Let's begin with a leucine. It sits on a loop of our target, the septation protein SpoVG from the Parcubacteria group, right beside an arginine, so a binder arriving here meets a greasy side chain and a positive charge together. Our binder is a helical miniprotein of 94 residues. Every structure and binding effect you'll meet is a computed prediction, and may be mistaken.

Here is the target: MTSSLLISEIQFVPIKPREGLVGFASFVLDGRYYVGSVAVYTRLSGIGYRLVYPAKKVGERSFNTFNPIDPVVGRAIEEKVSAKVYELLEERTEERSAR

And here is the starting binder: SEEEKVAEFLYNEIKKAKNDEELGKKAILLFQETGGREKMILKTAKILAKKLGKNEILYMLRQGVKYFIKNMAQYPDDEDILYLRKIIEKFKNQ

Folding the sequences together gives this model.
Amino acid sequence: MTSSLLISEIQFVPIKPREGLVGFASFVLDGRYYVGSVAVYTRLSGIGYRLVYPAKKVGERSFNTFNPIDPVVGRAIEEKVSAKVYELLEERTEERSAR
Amino acid sequence: SEEEKVAEFLYNEIKKAKNDEELGKKAILLFQETGGREKMILKTAKILAKKLGKNEILYMLRQGVKYFIKNMAQYPDDEDILYLRKIIEKFKNQ
């Protein structure tokens, strides 16, 4: 039986782009788990986005406080969030041009 | 030209690097300042190589891979790591 992860209530807060960082996303998993403070970066090719999950620095090491461990799940979340980010950044560009 | 302007900015940034980790960050900056466009990256890297030496720029780019793996990658098969390695191979073969 194939199952899929429900990703909902995706929100994105843009910032002025800095070193590839374009803003922060949040979302809800399976209607039960809120995940916030997920950094959104442009990919190095300039095409698409990558997610950086929240982490805590302990000395020289950094440990994620939340992240998908299954790459299939991680890519599914990233695809959904990236689609929303692209939509919102396109809308923001239209608002700037209209002014 | 655009590549000359970006190369001038990056030349100054590269000179500020005090260790391999900072140098690797400058490699990532090259990708960011060119918008990630392959031809622009390679053109800019060529200008930088004329100023600093081809082997020095190759070293910087390899430090970029290490920097990205340590600080930015979320998955072992991250497509940005593959893109970094692709650019390195293309630059090496120029």

That leucine is the target's Leu44, and side chains from the binder's second, fourth and fifth helices gather around it. We build each new design on the best so far, which I'll call the working design, and compare the two.

## Design 1: Q74N

We alter the binder by Q74N, and its predicted grip on the target stays as it was. Gln74, in the binder loop between the fourth and fifth helices, only grazes the target from Arg50 to Tyr53. The shorter asparagine hydrogen-bonds to the backbone of target Leu51, and the binder's Tyr75 gains contacts too. These bring no clear advantage, so we keep glutamine.

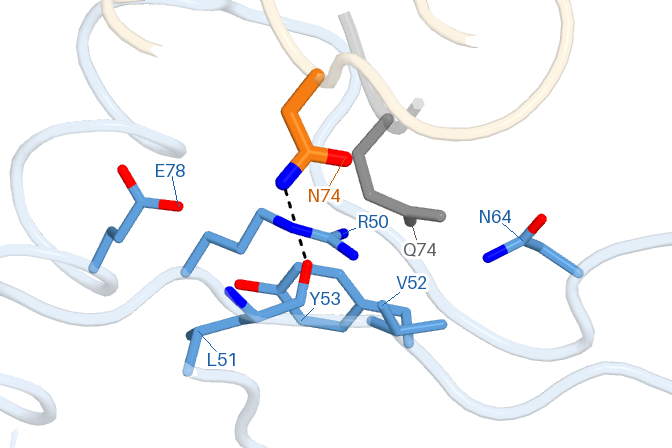
Q74N beside target Arg50, Leu51, Val52 and Tyr53, with the old side chain in gray, the new one in orange and target residues in blue. Only one of the repeated predictions is pictured each time, with dashes for its possible hydrogen bonds; some don't hold up in repeat predictions, and the text doesn't count them.

## Design 2: D80Q

D80Q seems to diminish predicted affinity severely. From the binder's fifth helix, Asp80 forms salt bridges with target Arg43 and Arg50, lies against Arg43 and Leu44, and hydrogen-bonds to the Leu44 backbone. With glutamine, no reliable bound arrangement emerges. Glutamine can still hydrogen-bond, but it is longer and neutral, so the site probably needs aspartate's charge, its compact shape, or both. Asp80 stays.

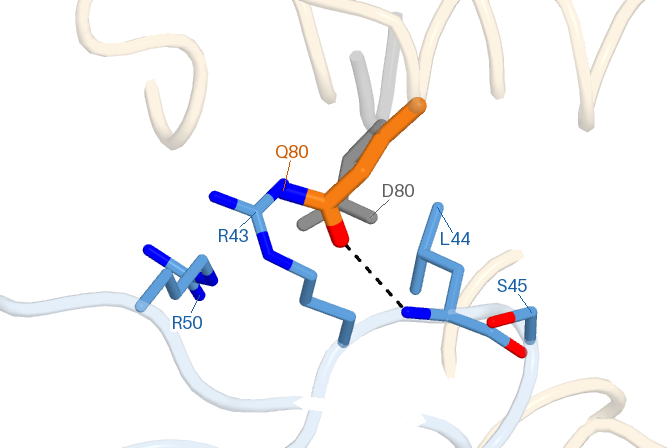
D80Q among target Arg43, Leu44, Ser45 and Arg50.

## Design 3: E79D

Modelled binding after E79D remains comparable. The binder's Glu79, on the same helix, rests against target Arg43 and forms a salt bridge with it. Aspartate keeps the charge but is a carbon shorter, and hardly reaches that arginine. This salt bridge therefore looks dispensable, though with nothing gained we retain Glu79.

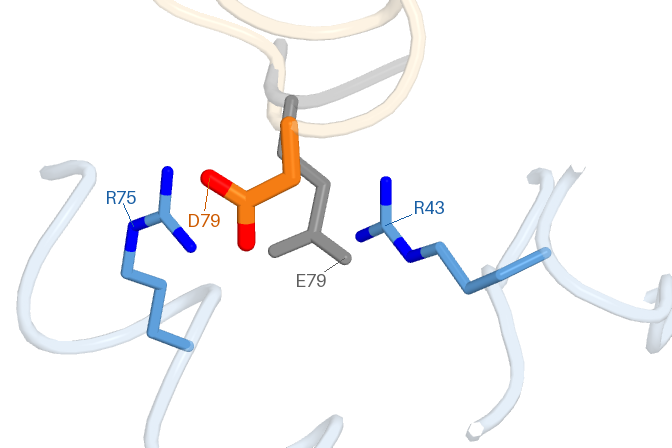
E79D with target Arg43 and Arg75.

## Design 4: K25Q

Now we introduce K25Q, and the binder's expected hold is about the same. Lys25, on its second helix, pairs with the negative charge of target Glu19, whereas glutamine makes no lasting contact. Salt bridges near water often earn little, because water also satisfies the charges, and that may apply here. We carry on with lysine.

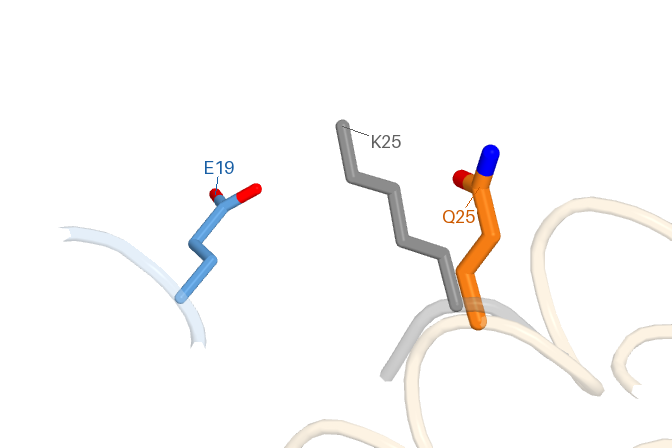
K25Q with target Glu19.

## Design 5: M72E

M72E appears to leave computed affinity intact. Met72, on the binder's fourth helix, leans on target Tyr41 and uses its own backbone to hydrogen-bond to target Arg50. Glutamate exchanges those contacts for a salbridge-forming charge that pairs with Arg50. The trade is plausibly an even one, and the working design is still our starting sequence.

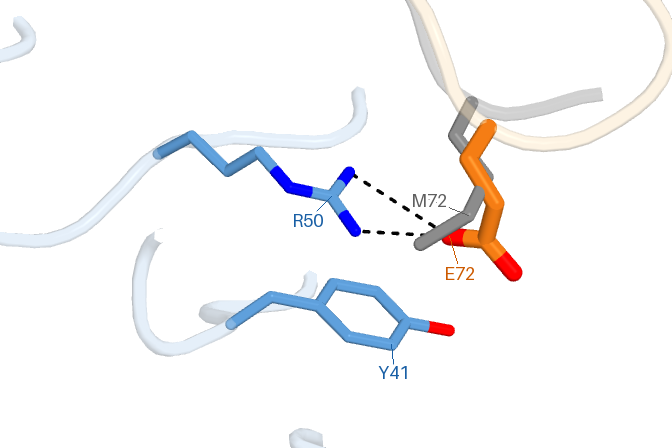
M72E with target Tyr41 and Arg50.

## Design 6: Q32Y+D78P

After Q32Y+D78P, predicted binding improves. On the binder's second helix, Gln32 touches target Glu19 and hydrogen-bonds to its backbone. Tyrosine gives up that bond but spreads its broad ring across target Glu19, Gly20 and Leu44.

At the start of the binder's fifth helix, Asp78 forms salt bridges with target Arg43 and Arg50, while proline has no persistent target contact. Nearby, binder Asp77 switches its salt bridge from target Arg75 to Arg43, and binder Gln74 settles against target Tyr53, hydrogen-bonding to its backbone.

The tyrosine may bury more surface, and proline often suits a helix's first turn, but we can't assign the credit to either. Both enter the working design.

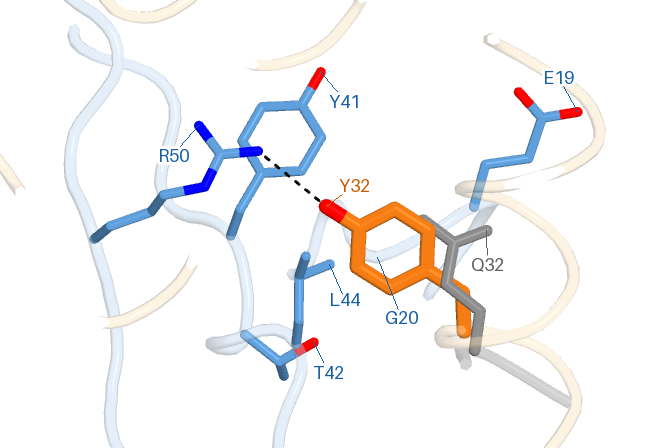
Q32Y with target Glu19, Gly20, Leu44 and their neighbors.

## Design 7: F68M+L84W

We change the binder by F68M+L84W, and its modelled grip loosens greatly. Phe68, on the fourth helix, contacts target Leu44 and Arg50; methionine keeps only the leucine. On the fifth helix, tryptophan touches that leucine just as Leu84 does. Elsewhere, binder Ile28 loses target Leu44, and binder Gln74 loses target Val52. Removing a ring in one place and adding bulk in another may distort the fit, although either mutation alone could be responsible. We take neither.

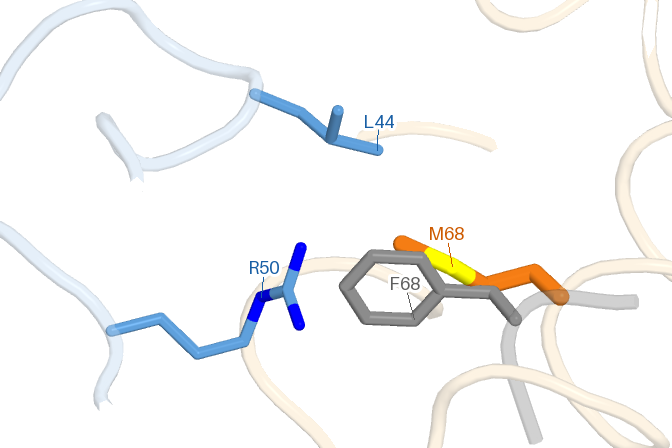
F68M with target Leu44 and Arg50.

## Design 8: E89K

E89K seems to leave predicted affinity where it is. This reverses a charge farther along the binder's fifth helix, but neither glutamate nor lysine steadily touches the target, which presumably explains the indifference. Glu89 remains.

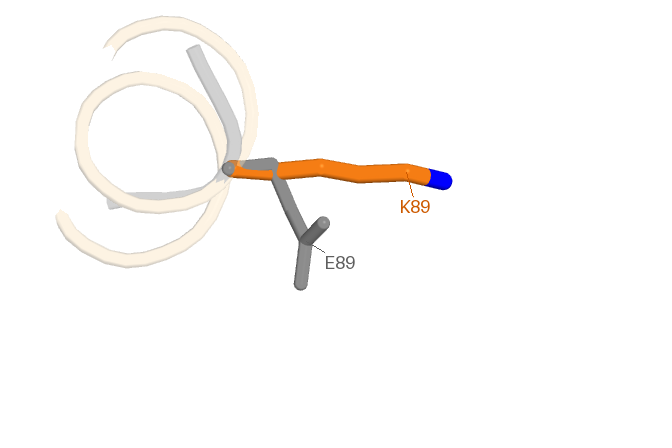
E89K, with no target residue near enough to be drawn.

## Design 9: D80H

Computed binding after D80H deteriorates sharply, and the complex can no longer be placed with confidence. Histidine is bulkier than the binder's Asp80 and usually neutral, so it is probably a poor partner for target Arg43 and Arg50. As with glutamine, being polar doesn't appear to be enough. We keep the aspartate.

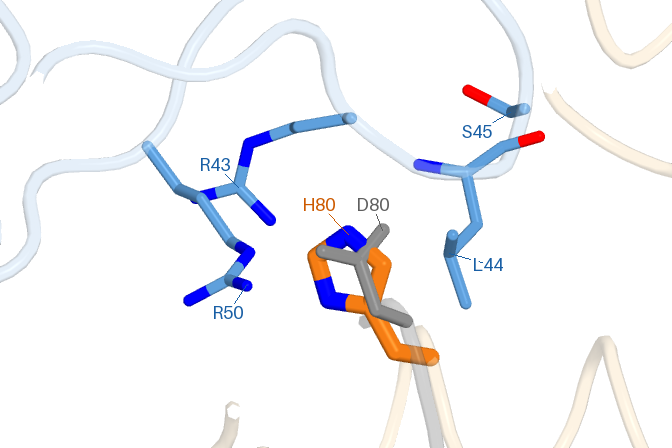
D80H with target Arg43, Leu44, Ser45 and Arg50.

## Design 10: G36D+D80M

With G36D+D80M, the binder's predicted hold becomes far weaker, and there is no dependable bound structure to inspect. Gly36, in a binder loop, only skims target Leu44, Ser45 and Gly46, and aspartate adds a charged side chain there. Methionine at binder position 80 can offer the target's arginines no salt bridge. The earlier Asp80 mutations make that the likely cause, but G36D is never tested alone. Both are dropped.

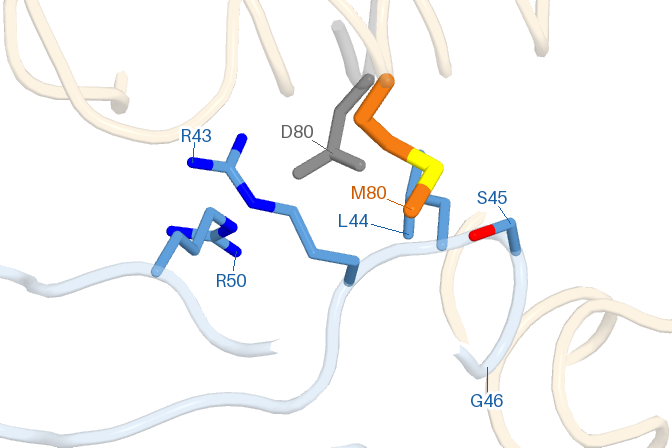
D80M, laid onto the earlier design's pose, with target Arg43 through Gly46 and Arg50.

## Design 11: K25R

K25R looks to preserve expected affinity. In the current working design, the binder's Lys25 only brushes target Glu19. Arginine makes a salt bridge there, but also brings its positive charge close to target Arg18. Those effects might cancel, or, as glutamine already suggests, this position may simply matter little. Lysine stays.

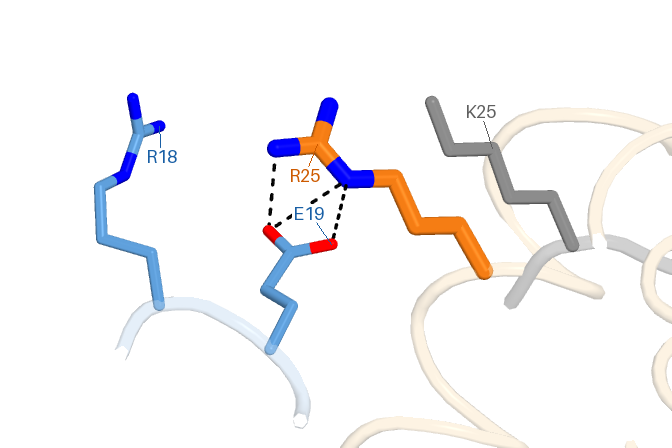
K25R with target Arg18 and Glu19.

## Design 12: F31V

Following F31V, modelled binding deteriorates. Phe31, on the binder's second helix, presses against target Leu44, and so does valine, so the contact partners alone don't explain the loss. A reasonable inference is that the small, branched valine covers the leucine less fully, and it is also less comfortable in a helix. We hold on to Phe31.

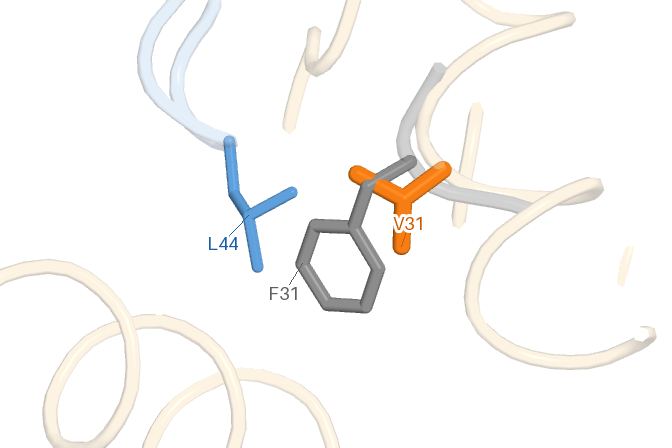
F31V with target Leu44.

## Design 13: F31V+D80H

We combine F31V+D80H, and the computed grip loosens drastically, leaving no trustworthy model of the complex. The binder gives up both a ring against target Leu44 and the acid that engages target Arg43 and Arg50. Each mutation is unfavorable alone, and we see no sign that one rescues the other. The working design is unchanged.

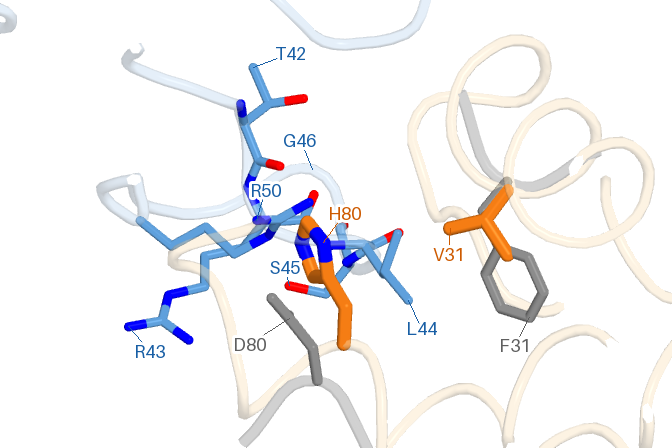
F31V+D80H, laid onto the earlier design's pose, with target Thr42 through Gly46 and Arg50.

## Design 14: Y83F

Y83F seems to enhance predicted affinity. On the binder's fifth helix, either ring lies against target Leu44 and Ser45; all we remove is a hydroxyl. The new contacts appear elsewhere: binder Met72 reaches target Val52, and binder Asp77 rests on target Arg50, hydrogen-bonding to it through the aspartate's backbone. Perhaps a less polar ring suits the leucine and lets the binder settle differently. Phe83 joins the working design.

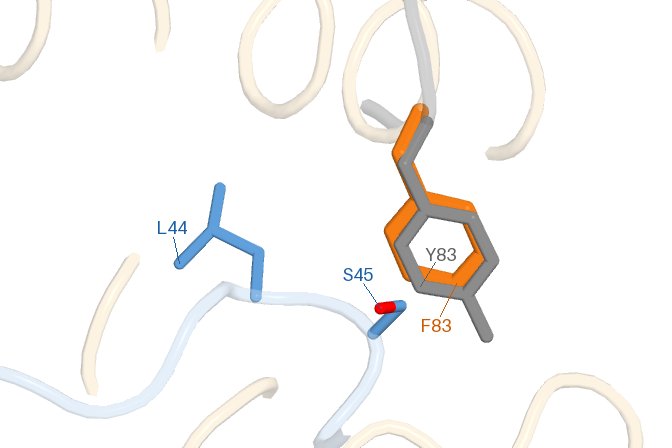
Y83F with target Leu44 and Ser45.

## Design 15: A73I

Binding after A73I is predicted to improve. Alanine and isoleucine at this binder loop position both make only glancing contact with target Arg50, so direct contact offers little explanation. However, the binder's Tyr75 now meets target Ile69 and Pro71 and hydrogen-bonds to the backbone of target Gly74, while binder Asp77 loses its packing against Arg50. The branched isoleucine may restrict the loop in a way that presents the tyrosine better. We carry it forward.

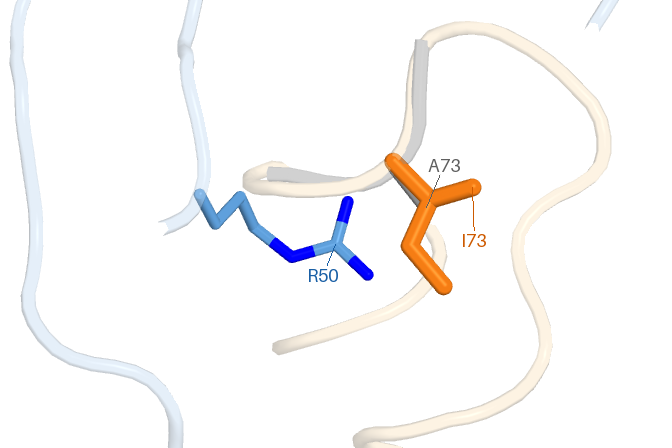
A73I with target Arg50.

## Design 16: Y75Q

We alter the binder by Y75Q, and its expected grip slackens dramatically. From the binder's loop, Tyr75 lies across target Pro68, Ile69, Pro71 and Gly74, with a hydrogen bond to the Gly74 backbone. Glutamine manages only a hydrogen bond to the backbone of Pro68. The binder's Met72 and Gln74 also lose their packing on target Val52, and Gln74 its packing on Tyr53. A salt bridge gained between binder Glu79 and target Arg43 doesn't compensate. The ring probably anchors this whole loop on a largely nonpolar patch, so Tyr75 stays.

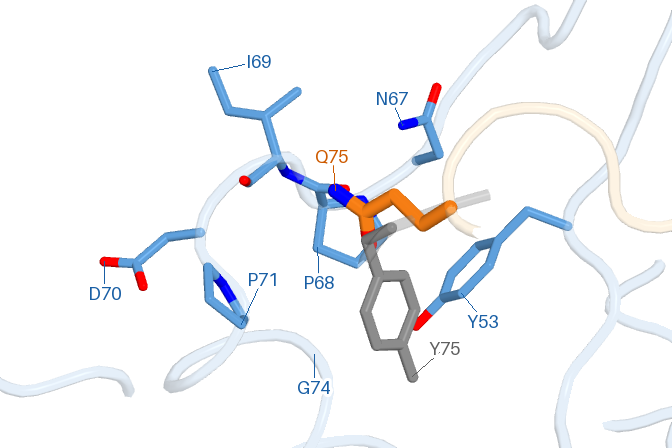
Y75Q with target Pro68, Ile69, Pro71, Gly74 and nearby residues.

## What this target wants

The best design overall carries Q32Y+A73I+D78P+Y83F, and it is predicted to bind far better than our starting point.

Here is its sequence: SEEEKVAEFLYNEIKKAKNDEELGKKAILLFYETGGREKMILKTAKILAKKLGKNEILYMLRQGVKYFIKNMIQYPDPEDILFLRKIIEKFKNQ

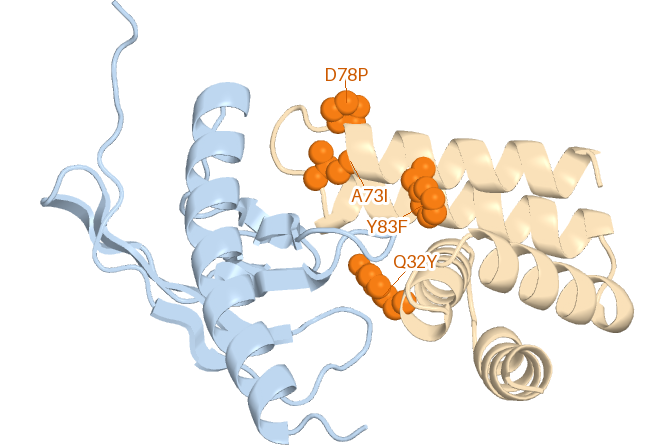
The whole final complex, with the target in pale blue, the binder in pale orange and the side chains that differ from the start as orange spheres.

The predictions favor, first, a close hydrophobic fit around target Leu44, supplied by the binder's Ile28, Phe31, Tyr32, Phe68, Phe83 and Leu84. Phenylalanine is preferred to valine at 31 and to tyrosine at 83. Tyr32 is supported only in company with Pro78.

Second, they favor a short, negatively charged side chain at binder position 80, where aspartate engages target Arg43, Arg50 and the backbone of Leu44. Third, they favor an aromatic ring at binder position 75, with tyrosine covering the target's Pro68, Ile69 and Pro71, and isoleucine at binder position 73 apparently helping indirectly.

The changes tried at binder positions 25, 72, 74, 79 and 89 make little computed difference, even when they add a hydrogen bond or salt bridge. What the predictions warn against is making Asp80 neutral, giving up the ring of Phe31 or Tyr75, and reshaping the pocket around the target's leucine with F68M+L84W.